# Point mutations in a nanobody modelled against a DUF960 protein

The target is a DUF960 domain-containing protein from Lachnospiraceae, and the sequence used may represent only one domain. The site considered here combines a helical surface with nearby strands and a loop. The binder is a 117-residue nanobody (VHH).

Target sequence: MKIQRYMTKGIQENLPIQLQFALWELQMNLRATEKDIDYLQVYRLSTIVKDSKTFQVIHHEAEKPKYSAVYCLEAEISVKDKIYIITDNYEDSLVETMLFASEY

Starting nanobody: QVQLQESGGGLVQAGGSLRLSCAASGSTSSIYSMGWYRQAPGKQRELVAVIYNGLPISADSVKGRFTISRDNAKNTVYLQMDSLRPEDTAVYYCNAALWTDPGLRYWGQGTQVTVSS

Predicted starting complex, target first:
Amino acid sequence: MKIQRYMTKGIQENLPIQLQFALWELQMNLRATEKDIDYLQVYRLSTIVKDSKTFQVIHHEAEKPKYSAVYCLEAEISVKDKIYIITDNYEDSLVETMLFASEY
Amino acid sequence: QVQLQESGGGLVQAGGSLRLSCAASGSTSSIYSMGWYRQAPGKQRELVAVIYNGLPISADSVKGRFTISRDNAKNTVYLQMDSLRPEDTAVYYCNAALWTDPGLRYWGQGTQVTVSS
């Protein structure tokens, strides 16, 4: 089974590349550890400021089966948005597409 | 092919520290991501930390206590674990991903970390 990965034009132009890489890494880690995953993976991006440091927080969520995990990056990038990675099945491949929830 | 060898596990008191190491051998020039997962008895394997092209990403549960780093010259990733708690007890697995086969991941055999109260 081949997995092909794509991003919308919106992601390519508007999501900082470090976050693009981070979300793909989290998606690949999910598939490496879970036998069955939801076709819709939700990544909620938020930020917190503590002691004059900004942390980029990623809430990774799915419903069927339920999955929930929280990750942190120490980076100067702060984004508040909701990102989907959606899986489409084809006969000999899976296609994963990263997009803003607003593009769905 | 890549082989991964973990070391540094053991028994430690709560509040103590350990440093895990994972050395990669074989076709290592293609490794773009290395990291650590853990699995406690009766629980699912979970991501602890990964370093991707110099960017560390860690689970929120270990924030401020665990630090991942990589020595590219030695193809070795480290996990510095401080302020250890009994709930950190698990088998810790090293993981690597190669850009030549992005859907393929290599795993070590694991190293036991046991934190006593």

All structures and outcomes below are computed predictions, and real binding may differ. Numbering is sequential along each chain and follows no antibody scheme. Each step mutates the baseline, meaning the best design up to that point. The first baseline is the starting nanobody, which the calculation cannot place confidently on the target.

## Step 1: R105L

R105L exchanges a charged CDR3 side chain for a hydrophobic one. With no reliable starting pose, Arg105 has no assignable partners.

The variant scores below the baseline and is dropped. Its placement is also uncertain, so there are no contacts to explain the difference.

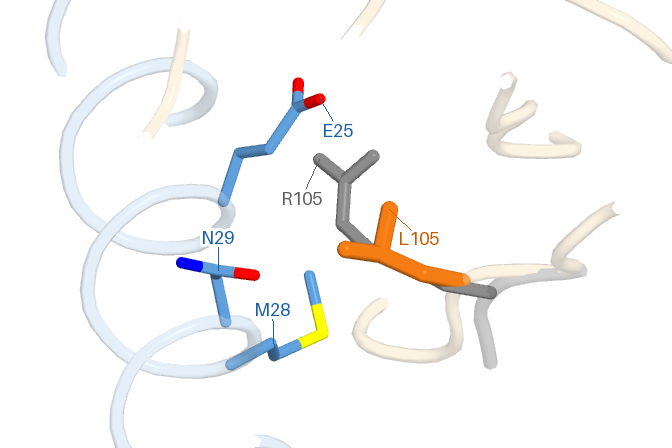
R105L near the target's Glu25, Met28 and Asn29, with the old binder superposed on the new pose, the old side chain in gray, the new one in orange and target residues in blue. Here and below, any dashes link polar atoms that lie close in one sampled model; the discussion ignores those that don't recur across predictions.

## Step 2: Y32R

Y32R puts a long, positively charged side chain in CDR1, in place of a tyrosine whose contacts are likewise undefined.

The calculation strongly favors this mutation, and it enters the baseline. A defined pose emerges, in which Arg32 forms a salt bridge with the target's Glu25 and lies against its Met28. Arginine probably suits this helical surface because its charged tip complements the glutamate while its aliphatic stem can meet the methionine.

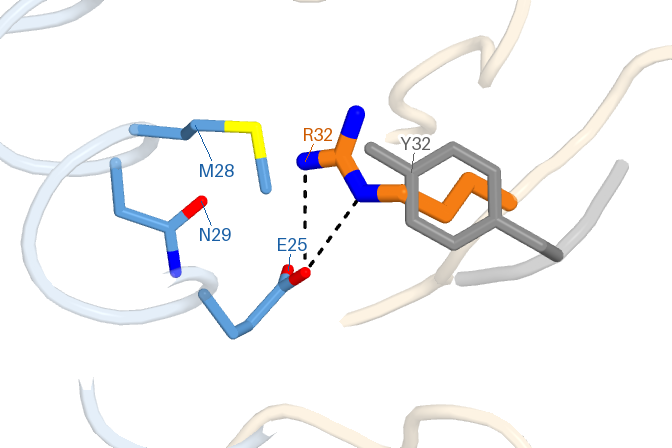
Y32R with the target's Glu25, Met28 and Asn29.

## Step 3: P56T and I57W

Two adjacent CDR2 residues change together. Pro56 only grazes the target's Cys72 and Leu73, whereas Ile57 rests against its Ala22 and Tyr71, between helix and strand.

The pair underperforms badly in silico and is discarded. The complex no longer has a dependable pose. Tryptophan may be too bulky for the space isoleucine fills, and losing proline may loosen the loop, but the two effects cannot be separated.

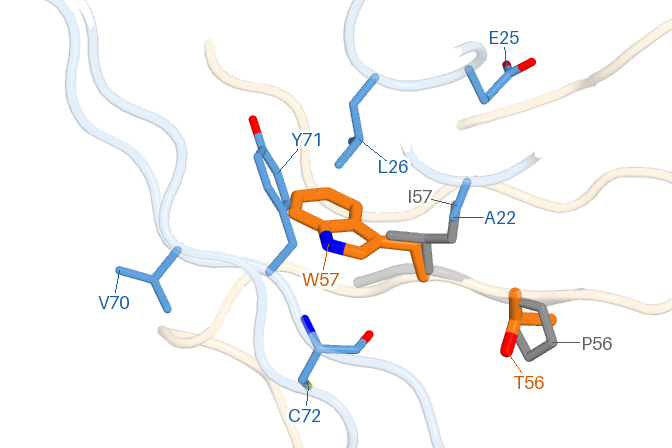
P56T and I57W superposed on the baseline pose, with target residues including Ala22, Glu25, Tyr71 and Cys72.

## Step 4: R32Y and R105H

R32Y restores the original tyrosine, removing the arginine that engages the target's Glu25 and Met28. R105H shortens a CDR3 residue that hydrogen-bonds to the target's Asn29 and the backbone of Met28, and packs against Asn29 and Ala32.

This variant scores far below the baseline, which is retained. The pose becomes uncertain again. Reverting position 32 could account for that by itself, given step 2, so little can be concluded about His105.

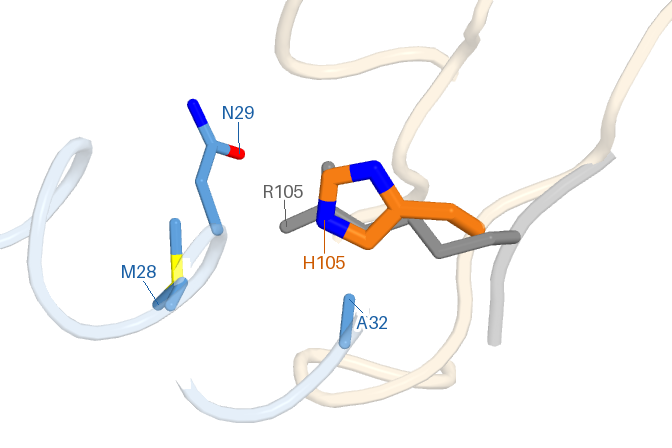
R105H with the target's Met28, Asn29 and Ala32.

## Step 5: L55D

The binder's Leu55, in CDR2, makes a hydrophobic contact with the target's Leu73. L55D replaces it with a short acidic residue.

The calculation strongly disfavors the change, and leucine stays. No reliable pose is found. A carboxylate is costly to strip of water, and a leucine neighbor offers it no compensation, which is the likely difficulty.

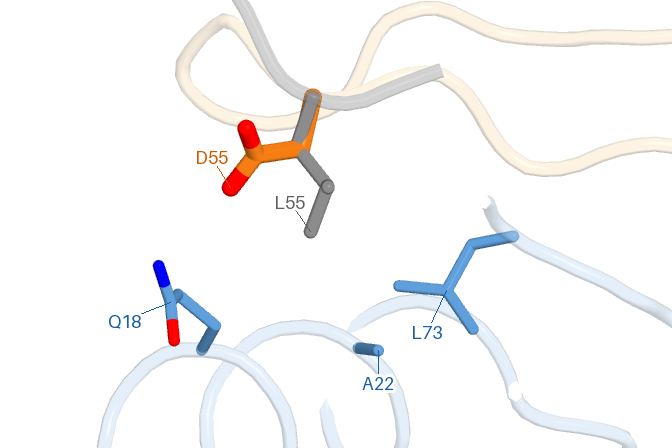
L55D superposed on the baseline pose, with the target's Gln18, Ala22 and Leu73.

## Step 6: V50L

V50L slightly enlarges a CDR2 side chain that sits against the target's Glu25.

The variant scores about level with the baseline and is not adopted. Leu50 keeps the contact with Glu25, and the binder's Lys63 now touches the target's Ile48. There appears to be room for the extra carbon, with little to gain from it.

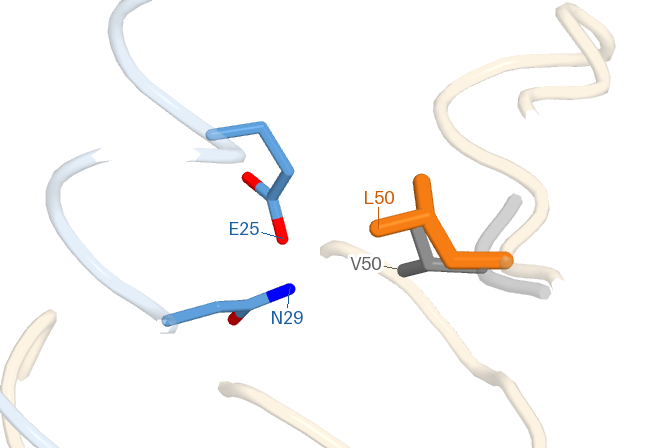
V50L with the target's Glu25 and Asn29.

## Step 7: I57R

Position 57 now changes alone. I57R substitutes a flexible cation for the isoleucine lying against the target's Ala22 and Tyr71.

The result falls far below the baseline, so Ile57 is kept. The binder cannot be placed with confidence. Although the target's Glu25 is nearby, this spot seems to call for compact nonpolar packing, which arginine supplies poorly.

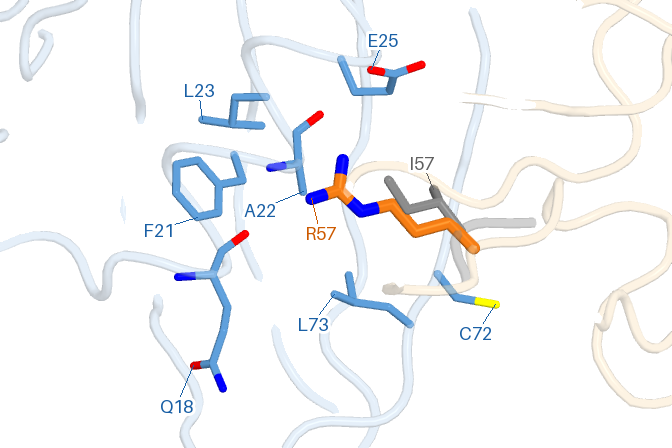
I57R superposed on the baseline pose, with target residues including Phe21, Ala22, Glu25 and Leu73.

## Step 8: S33H and L55I

In CDR1, Ser33 hydrogen-bonds to the target's Glu25, and S33H replaces its hydroxyl with a larger imidazole ring. L55I moves the branch point of the side chain that contacts the target's Leu73.

Together they are heavily disfavored, and neither is carried forward. The defined pose disappears. Crowding at position 33 or a changed shape at position 55 could be responsible, and this step does not distinguish them.

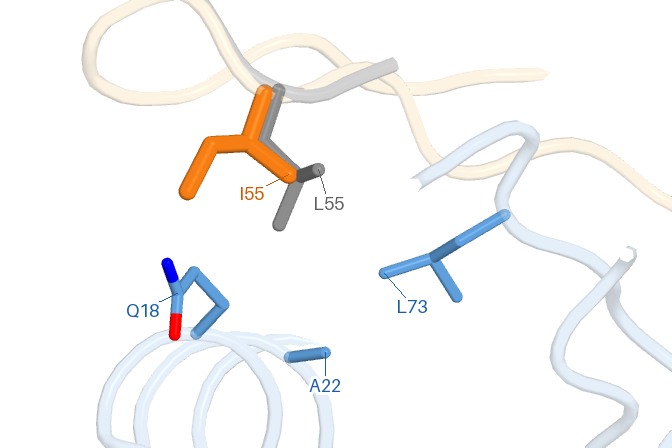
L55I with the target's Gln18, Ala22 and Leu73.

## Step 9: G103D

Gly103, in CDR3, makes only marginal contact with the target's Ala32. G103D adds an acidic side chain there.

The mutation outperforms the baseline in silico and is kept alongside Y32R. Asp103 forms a salt bridge with Arg5, on a strand of the target, and the binder's Lys63 gains contact with the target's Ile48. That second contact also appeared in step 6 without benefit, so the new charge pair is the likelier source of the gain.

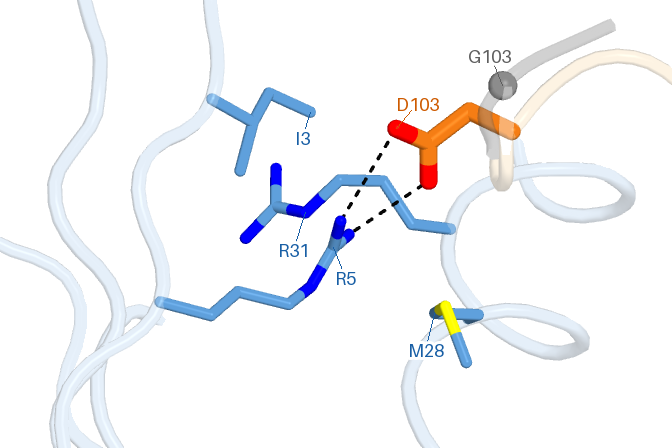
G103D with the target's Ile3, Arg5, Met28 and Arg31.

## Step 10: I57G and S58F

I57G removes a side chain that, in the current baseline, contacts the target's Ala22, Tyr71 and Leu73. S58F adds an aromatic ring to the next residue, whose backbone hydrogen-bonds to that of the target's Cys72.

The double mutant scores far lower and is set aside. Phe58 preserves the backbone bond, but Gly57 merely brushes Cys72 and Leu73. The binder's Val50 also loses the target's Glu25, and its Asp60 no longer packs against Cys72. Emptying the space between helix and strand is a plausible cause, although a cost from phenylalanine cannot be excluded.

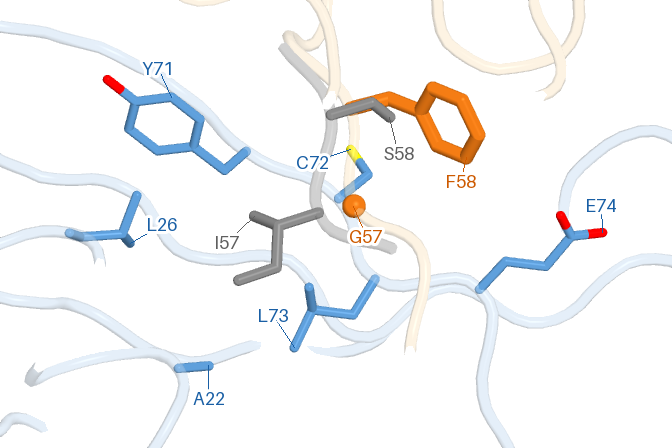
I57G and S58F with target residues including Ala22, Tyr71, Cys72 and Leu73.

## Step 11: S33E and L55V

S33E makes the serine that bonds to the target's Glu25 acidic. L55V shortens the leucine that now touches the target's Gln18 as well as Leu73.

The calculation disfavors the pair by a wide margin, leaving the baseline unchanged. Glu33 lies against the target's Phe21, while Val55 moves to its Arg5 and Met28. Contacts from the binder's Val50, Ile57 and Asp60 to the target's Glu25, Tyr71 and Cys72, respectively, are lost. This suggests a repositioned binder, perhaps driven by repulsion between Glu33 and Glu25, though neither mutation is isolated.

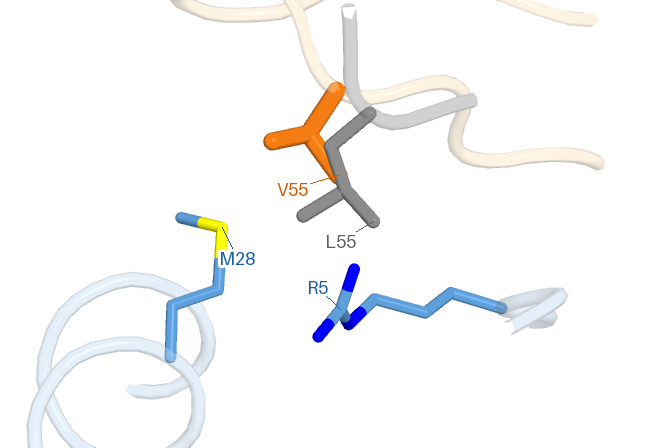
L55V with the target's Arg5 and Met28, the old binder superposed on the new pose.

## Step 12: Y52N

Tyr52, in CDR2, packs against the target's Phe21. Y52N trades the aromatic ring for a small amide.

The calculation shows no clear preference, and the baseline stands. Asn52 gives up Phe21 and hydrogen-bonds to the target's Glu25. The polar contact may roughly compensate for the lost packing, and the ring appears dispensable.

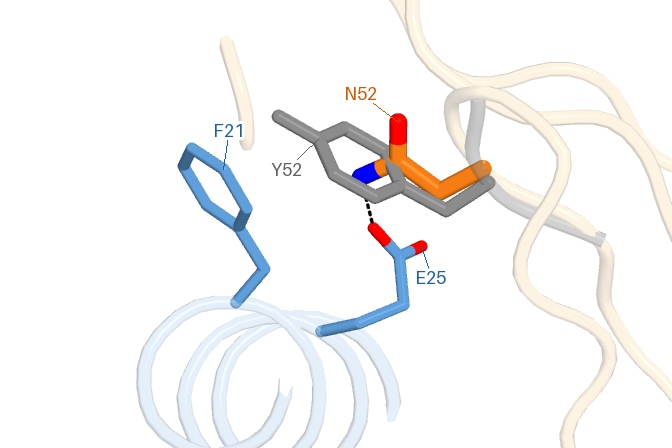
Y52N with the target's Phe21 and Glu25.

## Step 13: R32E and R105H

R32E reverses the charge of the residue that pairs with the target's Glu25 and touches Met28. R105H again replaces the arginine that reaches the target's Met28, Asn29 and Ala32.

The variant underperforms severely and is not kept. Glu32 sits close to the like-charged Glu25, and His105 retains only the packing against Ala32. The binder's Tyr37 and Leu47 pick up contacts with the target's Asn29, while its Ile57, Asp60 and Lys63 lose packing against Leu73, Cys72 and Ile48. Charge repulsion and the missing Arg105 hydrogen bonds may both contribute.

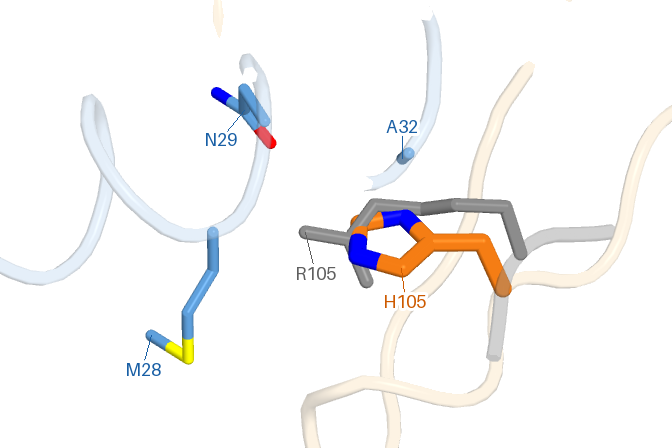
R105H with the target's Met28, Asn29 and Ala32.

## Step 14: S58R

S58R places a long, basic side chain on the residue that pairs backbone to backbone with the target's Cys72.

It scores about the same as the baseline, so serine remains. Arg58 keeps the backbone bond, though the binder's Asp60 and Lys63 lose packing against the target's Cys72 and Ile48. A main-chain interaction depends little on side-chain identity, which probably explains the tolerance.

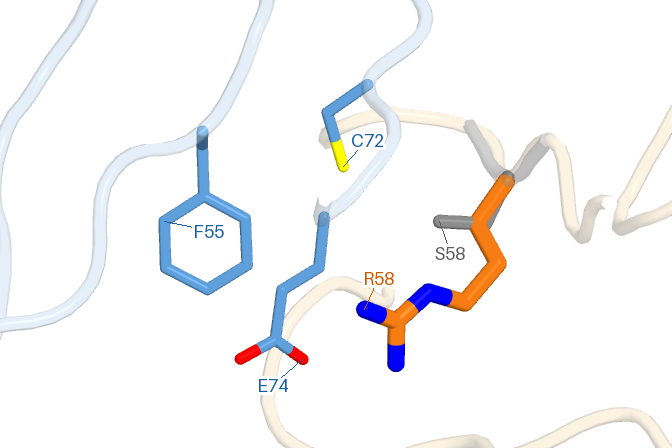
S58R with the target's Phe55, Cys72 and Glu74.

## Step 15: D103H

D103H replaces the aspartate paired with the target's Arg5 by a mostly neutral ring.

The calculation disfavors this exchange, and Asp103 is retained. His103 packs against the target's Ile3, and the salt bridge is gone. Since both glycine and histidine score below aspartate, the benefit seems to come from negative charge more than from filling space.

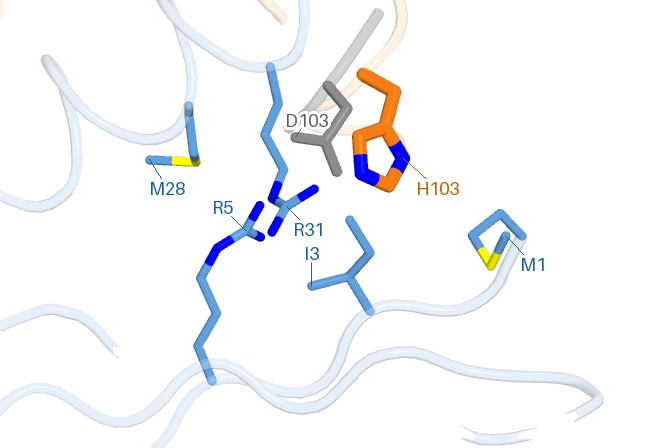
D103H with the target's Met1, Ile3, Arg5, Met28 and Arg31.

## Step 16: S33H

S33H is now made alone, enlarging the serine that hydrogen-bonds to the target's Glu25.

The mutant scores far below the baseline and is dropped. His33 still bonds to Glu25, but the binder's Val50, Asp60 and Lys63 lose packing against the target's Glu25, Cys72 and Ile48. The ring may be too large to keep that bond without disturbing the surrounding fit. It could also suffice to explain step 8, leaving the effect of L55I unknown.

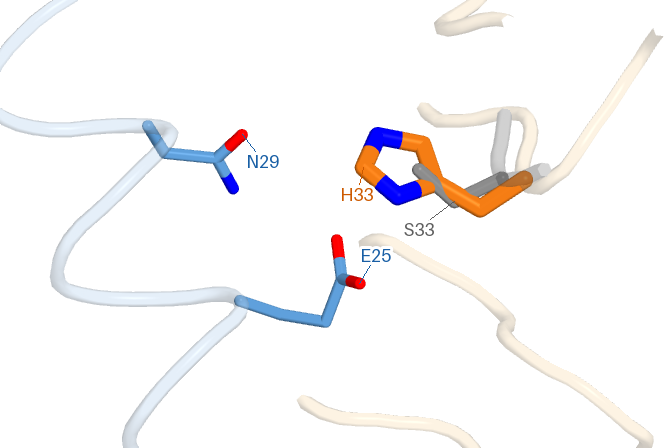
S33H with the target's Glu25 and Asn29.

## Step 17: Y52S and P56I

Y52S replaces the ring that contacts the target's Phe21 with a small hydroxyl side chain. P56I replaces the proline that skims the target's Cys72 and Leu73.

The pair outperforms the baseline in silico, and both are adopted. Ser52 hydrogen-bonds to and packs against the target's Glu25. Ile56 rests on the target's Glu74 and forms a backbone hydrogen bond with it, plausibly because isoleucine has the amide hydrogen that proline lacks.

Nearby, the binder's Leu55 takes up contact with Phe21, and its Ile57 gains Glu25 and Leu26 while leaving Leu73. The contacts from its Val50 to Glu25 and Lys63 to Ile48 are lost. CDR2 appears to settle differently against the helix, but neither mutation can be credited alone.

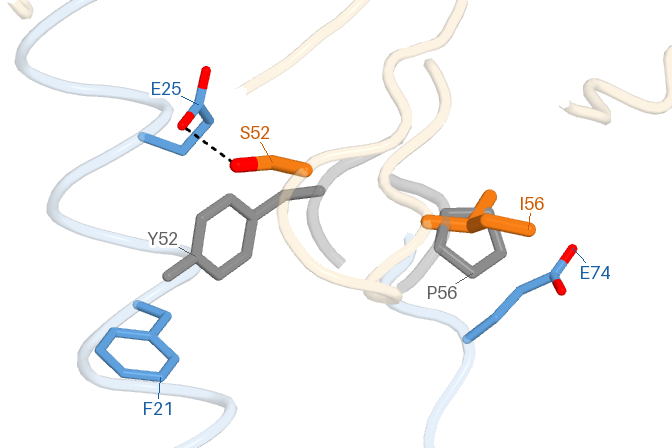
Y52S and P56I with the target's Phe21, Glu25 and Glu74.

## The resulting design

The best design overall carries Y32R, Y52S, P56I and G103D. It scores far above the starting nanobody and has a confidently predicted interface.

Final nanobody: QVQLQESGGGLVQAGGSLRLSCAASGSTSSIRSMGWYRQAPGKQRELVAVISNGLIISADSVKGRFTISRDNAKNTVYLQMDSLRPEDTAVYYCNAALWTDPDLRYWGQGTQVTVSS

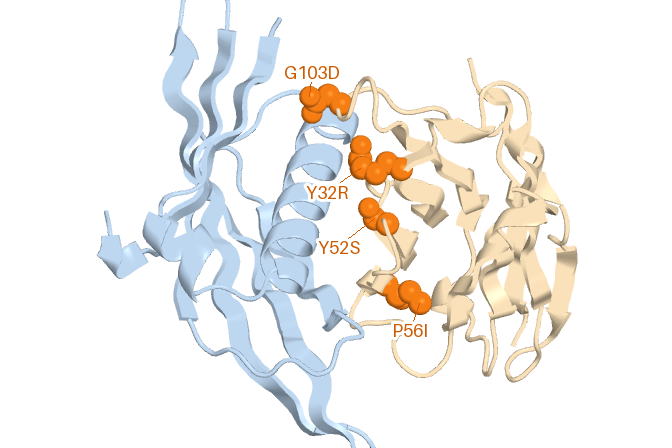
The whole final complex, with the target in pale blue, the binder in pale orange and side chains that differ from the start as orange spheres.

## What the predictions favor against this target

The predicted interface centers on the target's Glu25. The calculation favors arginine at binder position 32 to pair with it, surrounded by small hydrogen-bond donors such as Ser33 and Ser52. In CDR3, it favors an acid at position 103 opposite the target's Arg5. Arg105 bonds to the target's Met28 backbone and Asn29, and no variant replacing it is favored, although the evidence for its individual role is weak.

CDR2 supplies hydrophobic packing. Leu55 covers the target's Gln18, Phe21 and Leu73, and Ile57 fits among its Ala22, Glu25, Leu26 and Tyr71. Medium-sized aliphatic residues are preferred at both positions. The backbones of the binder's Ile56, Ser58 and Asp60 bond to the target's Glu74, Cys72 and Val70, and the binder's Lys63 adds a salt bridge with Glu74. Leucine at position 50 and arginine at position 58 are tolerated without gain.

The predictions argue against charge at binder positions 55 and 57, bulk at position 33 and loss of the acid at position 103. On the evidence of paired mutations only, they also discourage acids at positions 32 and 33, facing the target's Glu25, and very large or absent side chains at position 57.